Designing a nanobody against a RelE/ParE family toxin

A surface that mixes positively charged arginines with leucines and tyrosines poses a chemical problem: a binder must cover greasy patches without burying charges that have no partner. Here that surface belongs to a type II toxin-antitoxin system RelE/ParE family toxin from the Parcubacteria group. All structures and binding effects below are computed, not observed.

Target sequence: MIHYSIHFTKRSEDDAVRLDSSILKRISVAIETKLSVDPVRFGKPLGYSLRYVRTLRIGDWRVLYQISRTTVIILTIRHRREGYGDLS

Starting nanobody: QVQLQESGGGLVQAGGSLRLSCAASGSTSDILGMGWYRQAPGKEREFVAAIYFNGITNYADSVKGRFTISRDNAKNTVYLQMNSLKPEDTAVYYCAVGLFRDPDTLYWGQGTQVTVSS

Structure prediction before any mutation:
């Protein structure tokens, strides 16, 4: 069983700082229990996006990430509505 | 909002080399990554290579070791160096860009023809 290390980009760190603590906790638990254990199984390719970008959904939020060898790179954490008109 | 301009396509003999360029302009501050796809007649568009904002690169198995994607320090222009070209590489090559603010959508250039003669 491979354990994946988790690396946050500067972008995703900035995203996390803006979250409510309860939401951040839920997302952090999901990253640790799912992506660090089996990032291929628990997430999926982001459809209609650049190849090798993957997504994990947590309620109304999604985490975009890549897998690079044994590292999961967290690219951004976004509310599901932000891609349709919100700029932040 | 973002515009892509490809260049560098052409006709080349098998074993030869070409270098494709793709310049992004417009609203480019939020680029997640840029890459190249290709489409041969009668076939589906397929992934070739990508370079992401964090410097990671990925390649299709069919081009590994022969093609290299790179980018300008400004991150608005990407290049595809294509070496040891084969007739099977003949296709229209399209630049694509993904944006953080709209990650479910790729934006495409108009394409540049690459023809490799045997």
């Amino acid at each position: 069983m491979i354990h994946y290390s988790i690396h946050f980009t500067k972008r995703s760190e900035d995203d996390a700082v803006r979250l409510d603590s309860s939401i951040l906790k839920r997302i952090s638990v999901a990253i640790e229990t799912k992506l660090s254990v089996d990032p291929v199984r628990f997430g999926k390719p982001l459809g209609y996006s650049l190849r090798y970008v993957r997504t994990l959904r947590i309620g109304d939020w999604r985490v975009l990430y890549q897998i690079s060898r044994t590292t999961v790179i967290i690219l951004t954490i976004r509310h599901r509505r932000e891609g349709y008109g919100d700029l932040s | 909002q973002v515009q892509l301009q490809e260049s560098g396509g052409g006709l080349v003999q098998a074993g030869g080399s070409l270098r494709l360029s793709c310049a992004a302009s417009g609203s480019t501050s939020d680029i997640l990554g840029m890459g190249w796809y290709r489409q041969a007649p009668g076939k589906e568009r397929e992934f070739v290579a990508a370079i992401y904002f964090n410097g990671i690169t990925n390649y299709a198995d069919s081009v590994k070791g022969r093609f290299t994607i790179s980018r300008d320090n400004a991150k608005n222009t990407v290049y595809l160096q294509m070496n040891s070209l084969k007739p099977e590489d003949t296709a229209v090559y399209y630049c694509a860009v993904g944006l953080f603010r709209d990650p479910d959508t790729l934006y495409w250039g108009q394409g540049t023809q690459v023809t490799v003669s045997s």

Numbering runs sequentially along each chain, not by an antibody scheme, and residues belong to the binder unless marked as the target's. Each round modifies the reference, the best design so far, and is compared with it.

Problem: Assume G33->N/R101->E were introduced. Is binding predicted to drop?

Solution: Yes, sharply, and the variant has no reliable docking. In the reference, G33 of CDR1 grazes target L50 and R101 of CDR3 grazes target R78. Asparagine may need room that glycine does not, but neither substitution is tested alone.

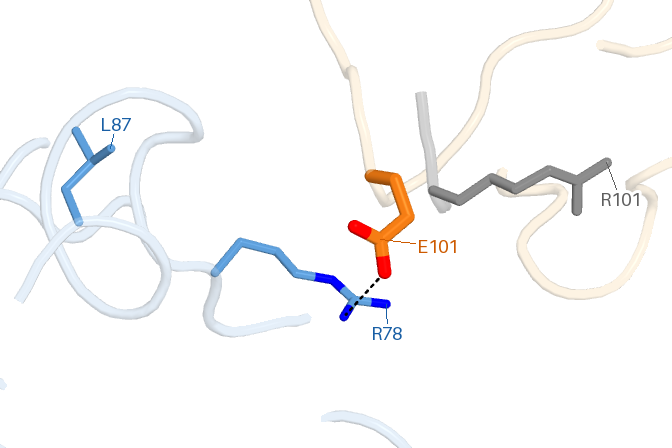
R101->E near target R78 and L87, with the old side chain gray, the new one orange and target residues blue. In every panel, a dashed line is a polar contact in that particular model; the discussion ignores those that don't recur across predictions.

Problem: Is predicted binding impaired by Y52->N/F53->Y?

Solution: Yes, severely, leaving the complex uncertain. In CDR2, Y52 lies against target L50 and Q66 and hydrogen-bonds to the backbone of target R51, while F53 covers target T9 and L75. Asparagine probably cannot replace the tyrosine's reach and broad surface.

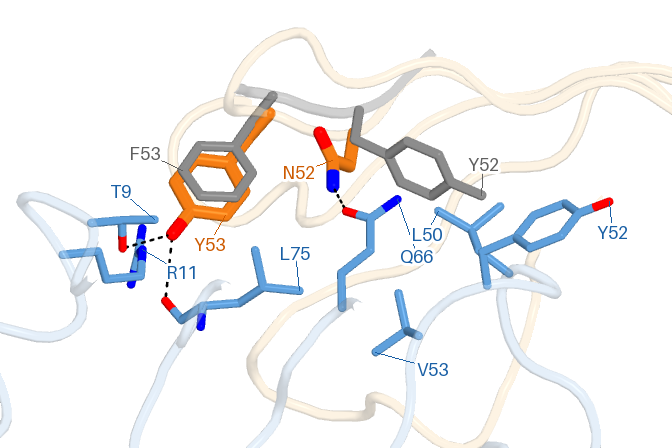
Y52->N/F53->Y with target T9, L50, Q66 and L75.

Problem: What happens to binding when the binder carries I56->Y/P103->S?

Solution: It is predicted to deteriorate greatly, with no dependable fit. I56 of CDR2 touches target I73. P103 of CDR3 rests on target L64, its backbone hydrogen-bonded to target S49. Serine offers less nonpolar surface, and tyrosine at 56 may be too bulky.

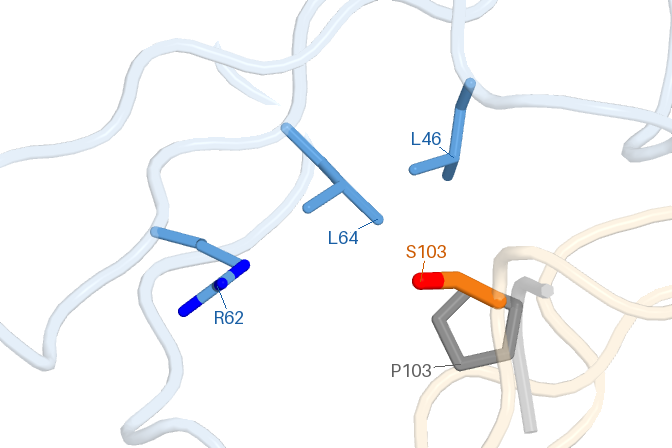
P103->S with target L46, R62 and L64.

Problem: Assume N58->D/R101->E were introduced. Is binding predicted to drop?

Solution: Yes. Position 58 of CDR2 keeps its contact with target Y52 and gains a salt bridge to target R51, while E101 only brushes target R78 and E82. Other contacts form too, but framework Y37 and CDR3's T105 lose hydrogen bonds to the target backbone, and framework F47 leaves target Y52. These losses may outweigh the gains.

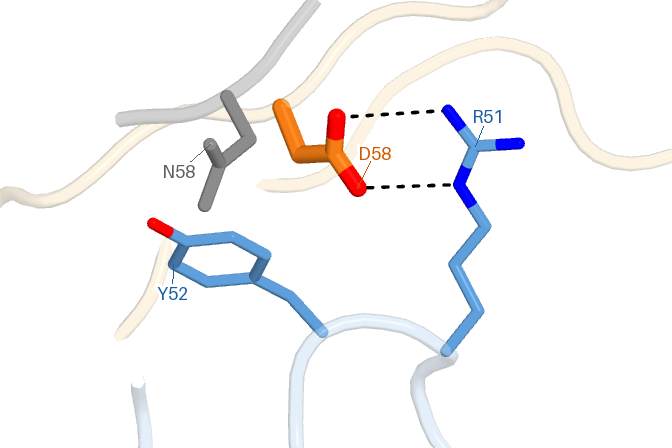
N58->D with target R51 and Y52.

Problem: Is predicted binding impaired by D30->Y/Y52->L?

Solution: Yes, heavily, and the model finds no convincing placement. Tyrosine cannot form the salt bridge that D30 of CDR1 makes with target R11. Leucine keeps position 52 hydrophobic but has no hydroxyl to offer the target backbone. Either loss could matter.

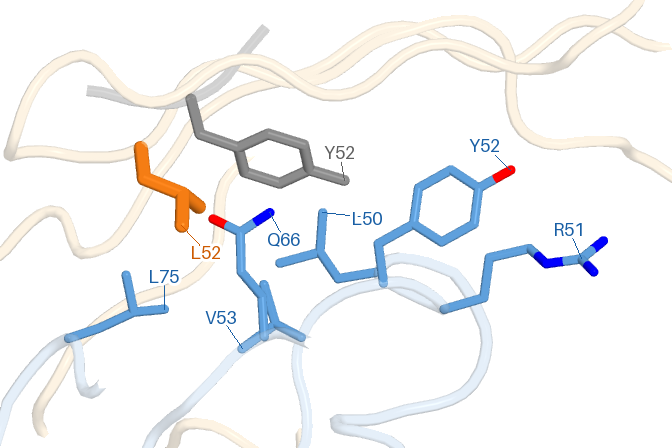
Y52->L with target L50, R51, V53 and Q66.

Problem: What happens to binding when the binder carries D30->N/Y52->E/L106->E?

Solution: It is predicted to fall steeply, and the pose is unresolved. The charge facing target R11 disappears. Y52 and CDR3's L106 both contact target L50, so two glutamates would flank a leucine, probably a poor setting for them even on a basic target.

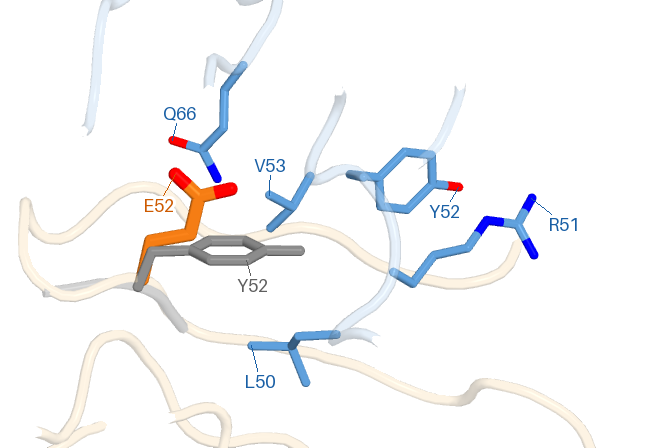
Y52->E, overlaid on the reference pose, with target L50, R51 and Q66.

Problem: Assume T57->P/F100->L/T105->D were introduced. Is binding predicted to drop?

Solution: Yes, greatly, with no trustworthy complex. In CDR3, F100 lies against target R11 and T76, and T105 pairs backbone to backbone with target Y48. T57 has no lasting target contact, but proline could distort CDR2. The cause cannot be singled out.

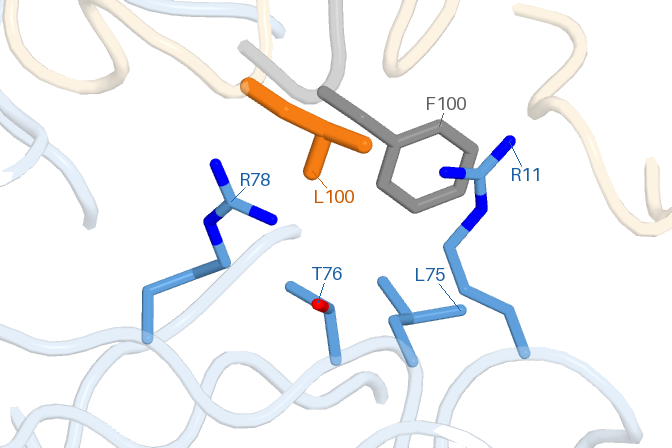
F100->L with target R11, L75, T76 and R78.

Problem: Is predicted binding impaired by N54->D/F100->L/R101->E?

Solution: Yes, badly, and the docking is uncertain. N54 of CDR2 skims target Q66, I73 and L75, a partly greasy spot where aspartate may be unwelcome. The accompanying CDR3 substitutions, beside target R11 and R78, prevent a firm assignment.

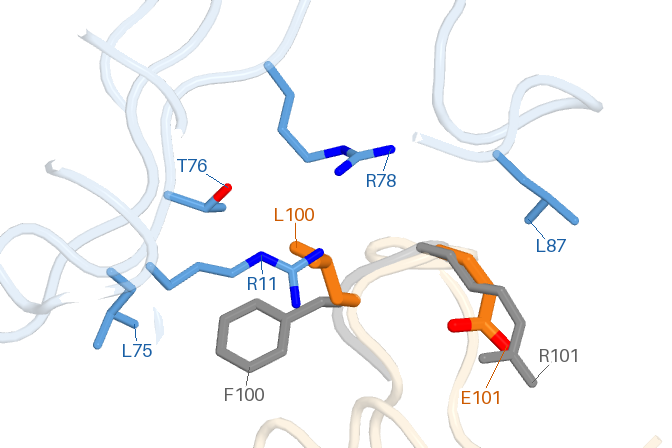
F100->L/R101->E, overlaid on the reference pose, with target R11, T76 and R78.

Problem: What happens to binding when the binder carries G33->N/Y52->T/F100->L?

Solution: A large loss is predicted, without a settled pose. Besides shrinking position 100, this alters two neighbors of target L50. Asparagine may crowd that leucine, while threonine is probably too short to cover it as Y52 does.

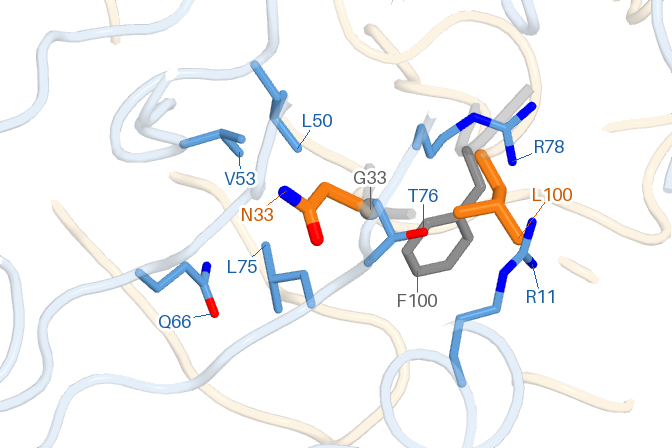
F100->L/G33->N, overlaid on the reference pose, with target R11, L50 and T76.

Problem: Assume G35->K/L106->S were introduced. Is binding predicted to drop?

Solution: Yes, steeply, and no credible arrangement emerges. G35 of CDR1 lightly contacts target L50, and L106 covers target S49 and L50. Lysine brings bulk and charge to this patch while serine removes hydrophobic cover, and either could be costly.

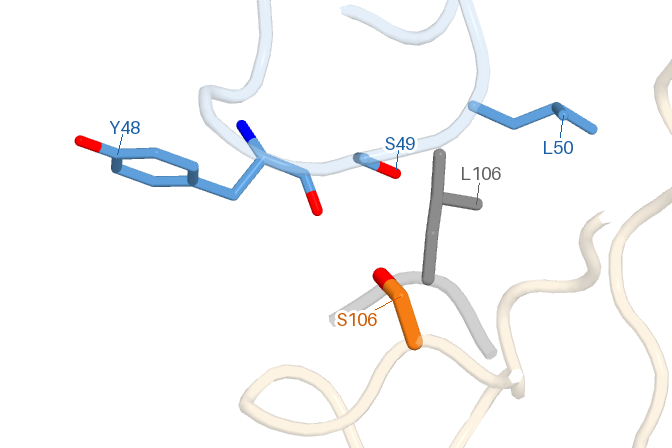
L106->S, overlaid on the reference pose, with target Y48, S49 and L50.

Problem: Is predicted binding impaired by F53->Q/I56->V/F100->S?

Solution: Yes, greatly, leaving the placement in doubt. These positions contact target L75, I73 and T76, respectively, along one strand. Each substitution removes nonpolar surface, which plausibly loosens the hold there.

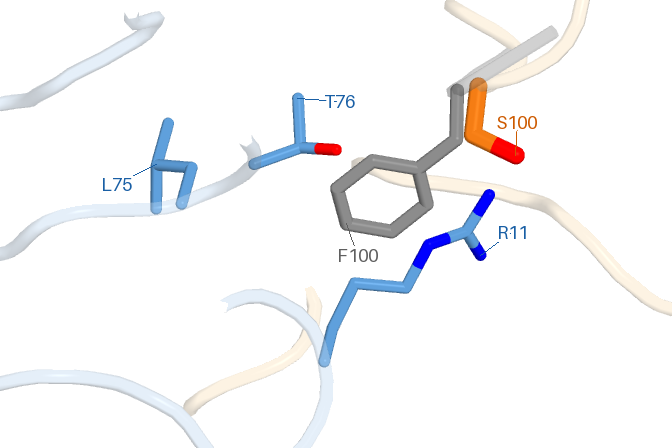
F100->S, overlaid on the reference pose, with target R11, L75 and T76.

Problem: What happens to binding when the binder carries D104->S/L106->S?

Solution: It is predicted to weaken drastically, with no firm docking. Serine can reproduce neither the salt bridge from CDR3's D104 to target R62 nor L106's cover of target L50. Their separate costs are unknown.

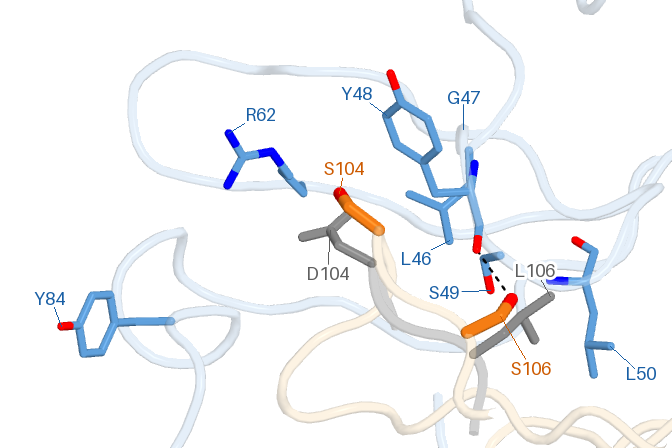
D104->S/L106->S with target S49, L50 and R62.

Problem: Assume F100->V/R101->E were introduced. Is binding predicted to drop?

Solution: No, it is predicted to rise, and this variant becomes the reference. V100 keeps the contacts with target R11 and T76 and adds target R78, although I56 leaves target I73. E101 still only grazes target R78, but may help by removing repulsion between arginines. It also appears in three weaker variants, so it guarantees nothing.

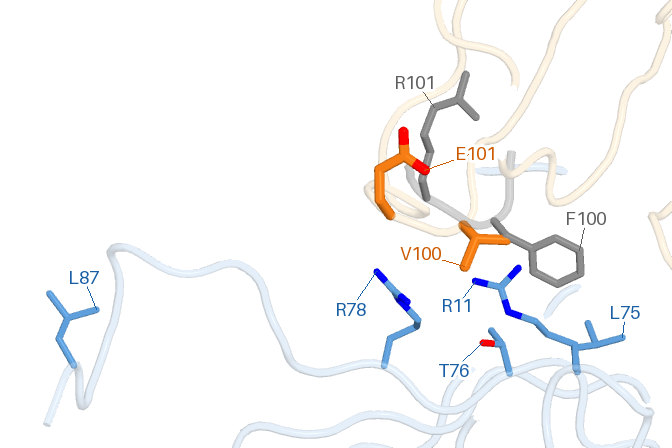
F100->V/R101->E with target R11, T76 and R78.

Problem: Is predicted binding impaired by N54->H/L99->F/P103->Y?

Solution: Not at all; it is enhanced, and all three substitutions carry forward. H54 retains the hydrogen bond that N54 makes to target Q66 in the reference and adds contact with target T9 and L75. Y103 keeps proline's contacts and reaches target L46 and R62, while F99 of CDR3 makes no persistent contact. L32 of CDR1 now meets target V53. The wider coverage apparently outweighs the loss of D104's salt bridge to target R62.

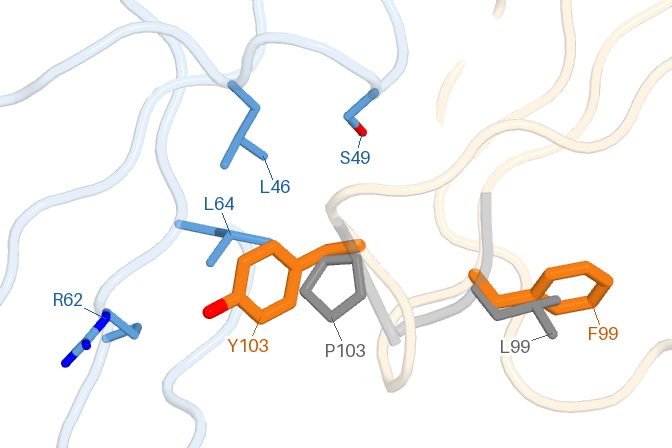
P103->Y/L99->F with target L46, S49, R62 and L64.

Problem: What happens to binding when the binder carries F53->I/Y103->P?

Solution: It is predicted to deteriorate greatly. I53 keeps target R11 and L75 but loses target T9, and P103 gives up target L46 and R62. D104's salt bridge returns without rescuing the design, suggesting that aromatic coverage at one or both positions is worth more.

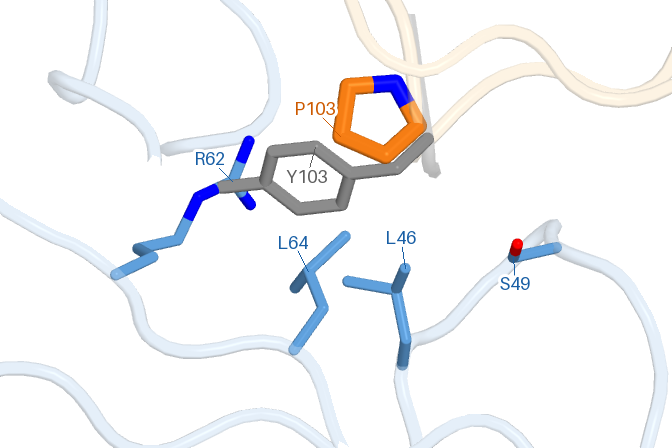
Y103->P with target L46, S49, R62 and L64.

Problem: Assume A50->Y/H54->Q/L106->F were introduced. Is binding predicted to drop?

Solution: Yes, sharply, and the complex is poorly defined. A50 of CDR2 brushes target L50, which L106 also covers, so two new rings may overfill the space. Glutamine could still hydrogen-bond to target Q66 but lacks histidine's flat face for target T9 and L75.

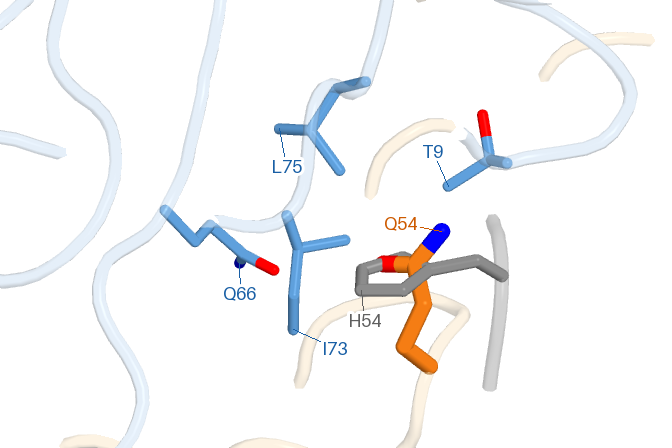
H54->Q with target T9, Q66, I73 and L75.

Problem: Is predicted binding impaired by D30->G/Y52->S/E101->Q?

Solution: Yes, severely, with no reliable pose. In this reference, D30 and E101 form salt bridges with target R11 and R78, and both charges go. Serine also removes the ring lying against target L50, V53 and Q66. Any of these losses could contribute.

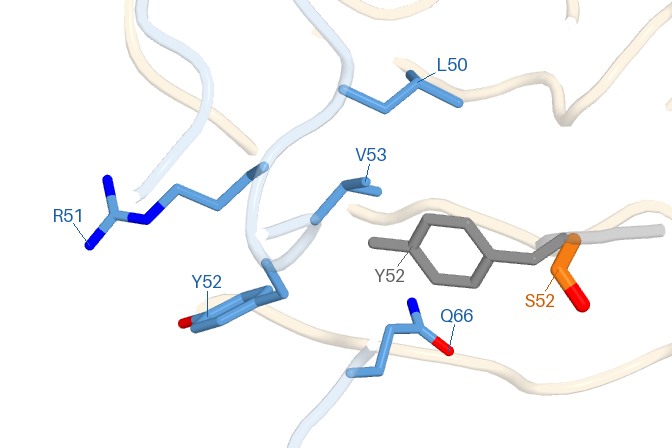
Y52->S, overlaid on the reference pose, with target L50, R51, V53 and Q66.

Problem: What happens to binding when the binder carries G98->A/V100->L?

Solution: It is predicted to improve, making this the reference. In CDR3, A98 sits against target L50, which glycine only grazed, so its methyl group may fill a small gap. L100 keeps target R11 and T76 but loses target R78, and T105 loses its backbone bond to target Y48. Leucine's presence here suggests that the earlier losses with F100->L reflect its companion substitutions or that background.

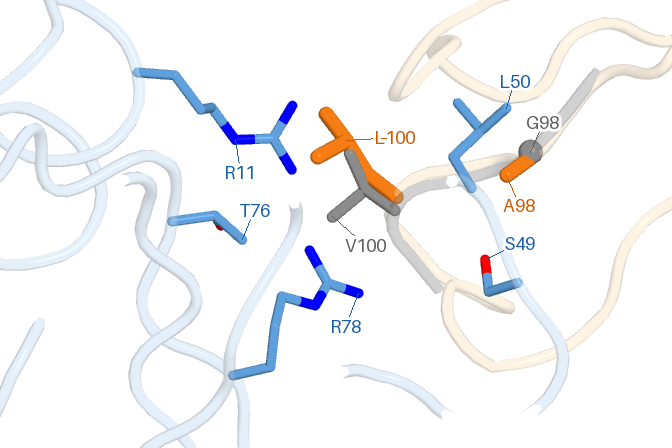
V100->L/G98->A with target R11, L50, T76 and R78.

Problem: Assume Y52->K/D102->E were introduced. Is binding predicted to drop?

Solution: Yes, greatly, and the docking becomes unreliable. Lysine replaces the ring beside target L50 and V53 with a positive charge near target R51. D102 of CDR3 forms a salt bridge with target R81, and the longer glutamate may fit that pairing less well. The effects cannot be separated.

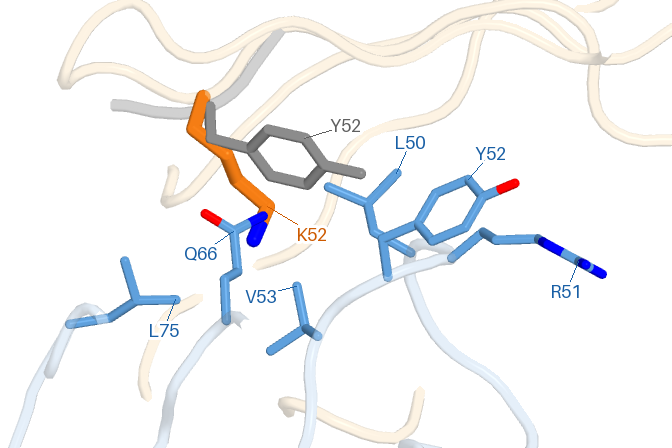
Y52->K, overlaid on the reference pose, with target L50, R51, V53 and Q66.

The best design carries N54->H/G98->A/L99->F/F100->L/R101->E/P103->Y. It is predicted to bind far better than the start, and its interface is modelled with confidence.

Final nanobody: QVQLQESGGGLVQAGGSLRLSCAASGSTSDILGMGWYRQAPGKEREFVAAIYFHGITNYADSVKGRFTISRDNAKNTVYLQMNSLKPEDTAVYYCAVAFLEDYDTLYWGQGTQVTVSS

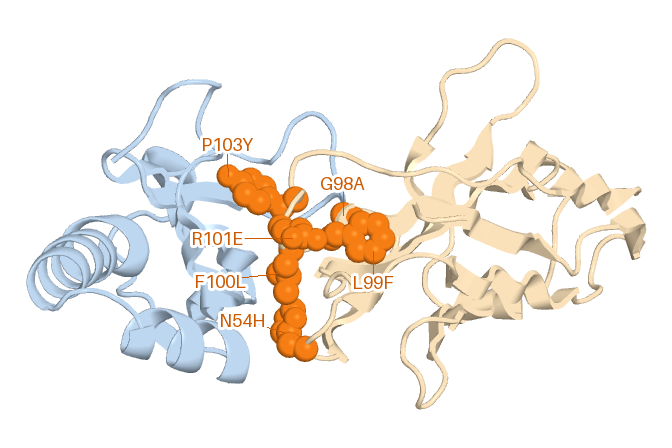
The final complex, with the target pale blue, the binder pale orange and side chains that differ from the start as orange spheres.

The predictions favor close, uncharged cover around target L50, supplied by Y52, a small A98 and L106. Hydrogen bonds from Y37, Y52, Y103 and L106 hold the backbone of that target loop, while F47 and N58 meet target Y52. Along the target's strands, the predictions favor rings at 53 and 54 over target L75, a ring at 103 over target R62 and L64, and a medium aliphatic side chain at 100 beside target T76. D30 and D102 supply negative charge to target R11 and R81.

The predictions disfavor replacing Y52, putting polar or charged residues at 106, and adding bulk at 33, 35 or 50, although each was tested only alongside other substitutions. They also discourage gaining a salt bridge at the expense of surface coverage or backbone hydrogen bonds.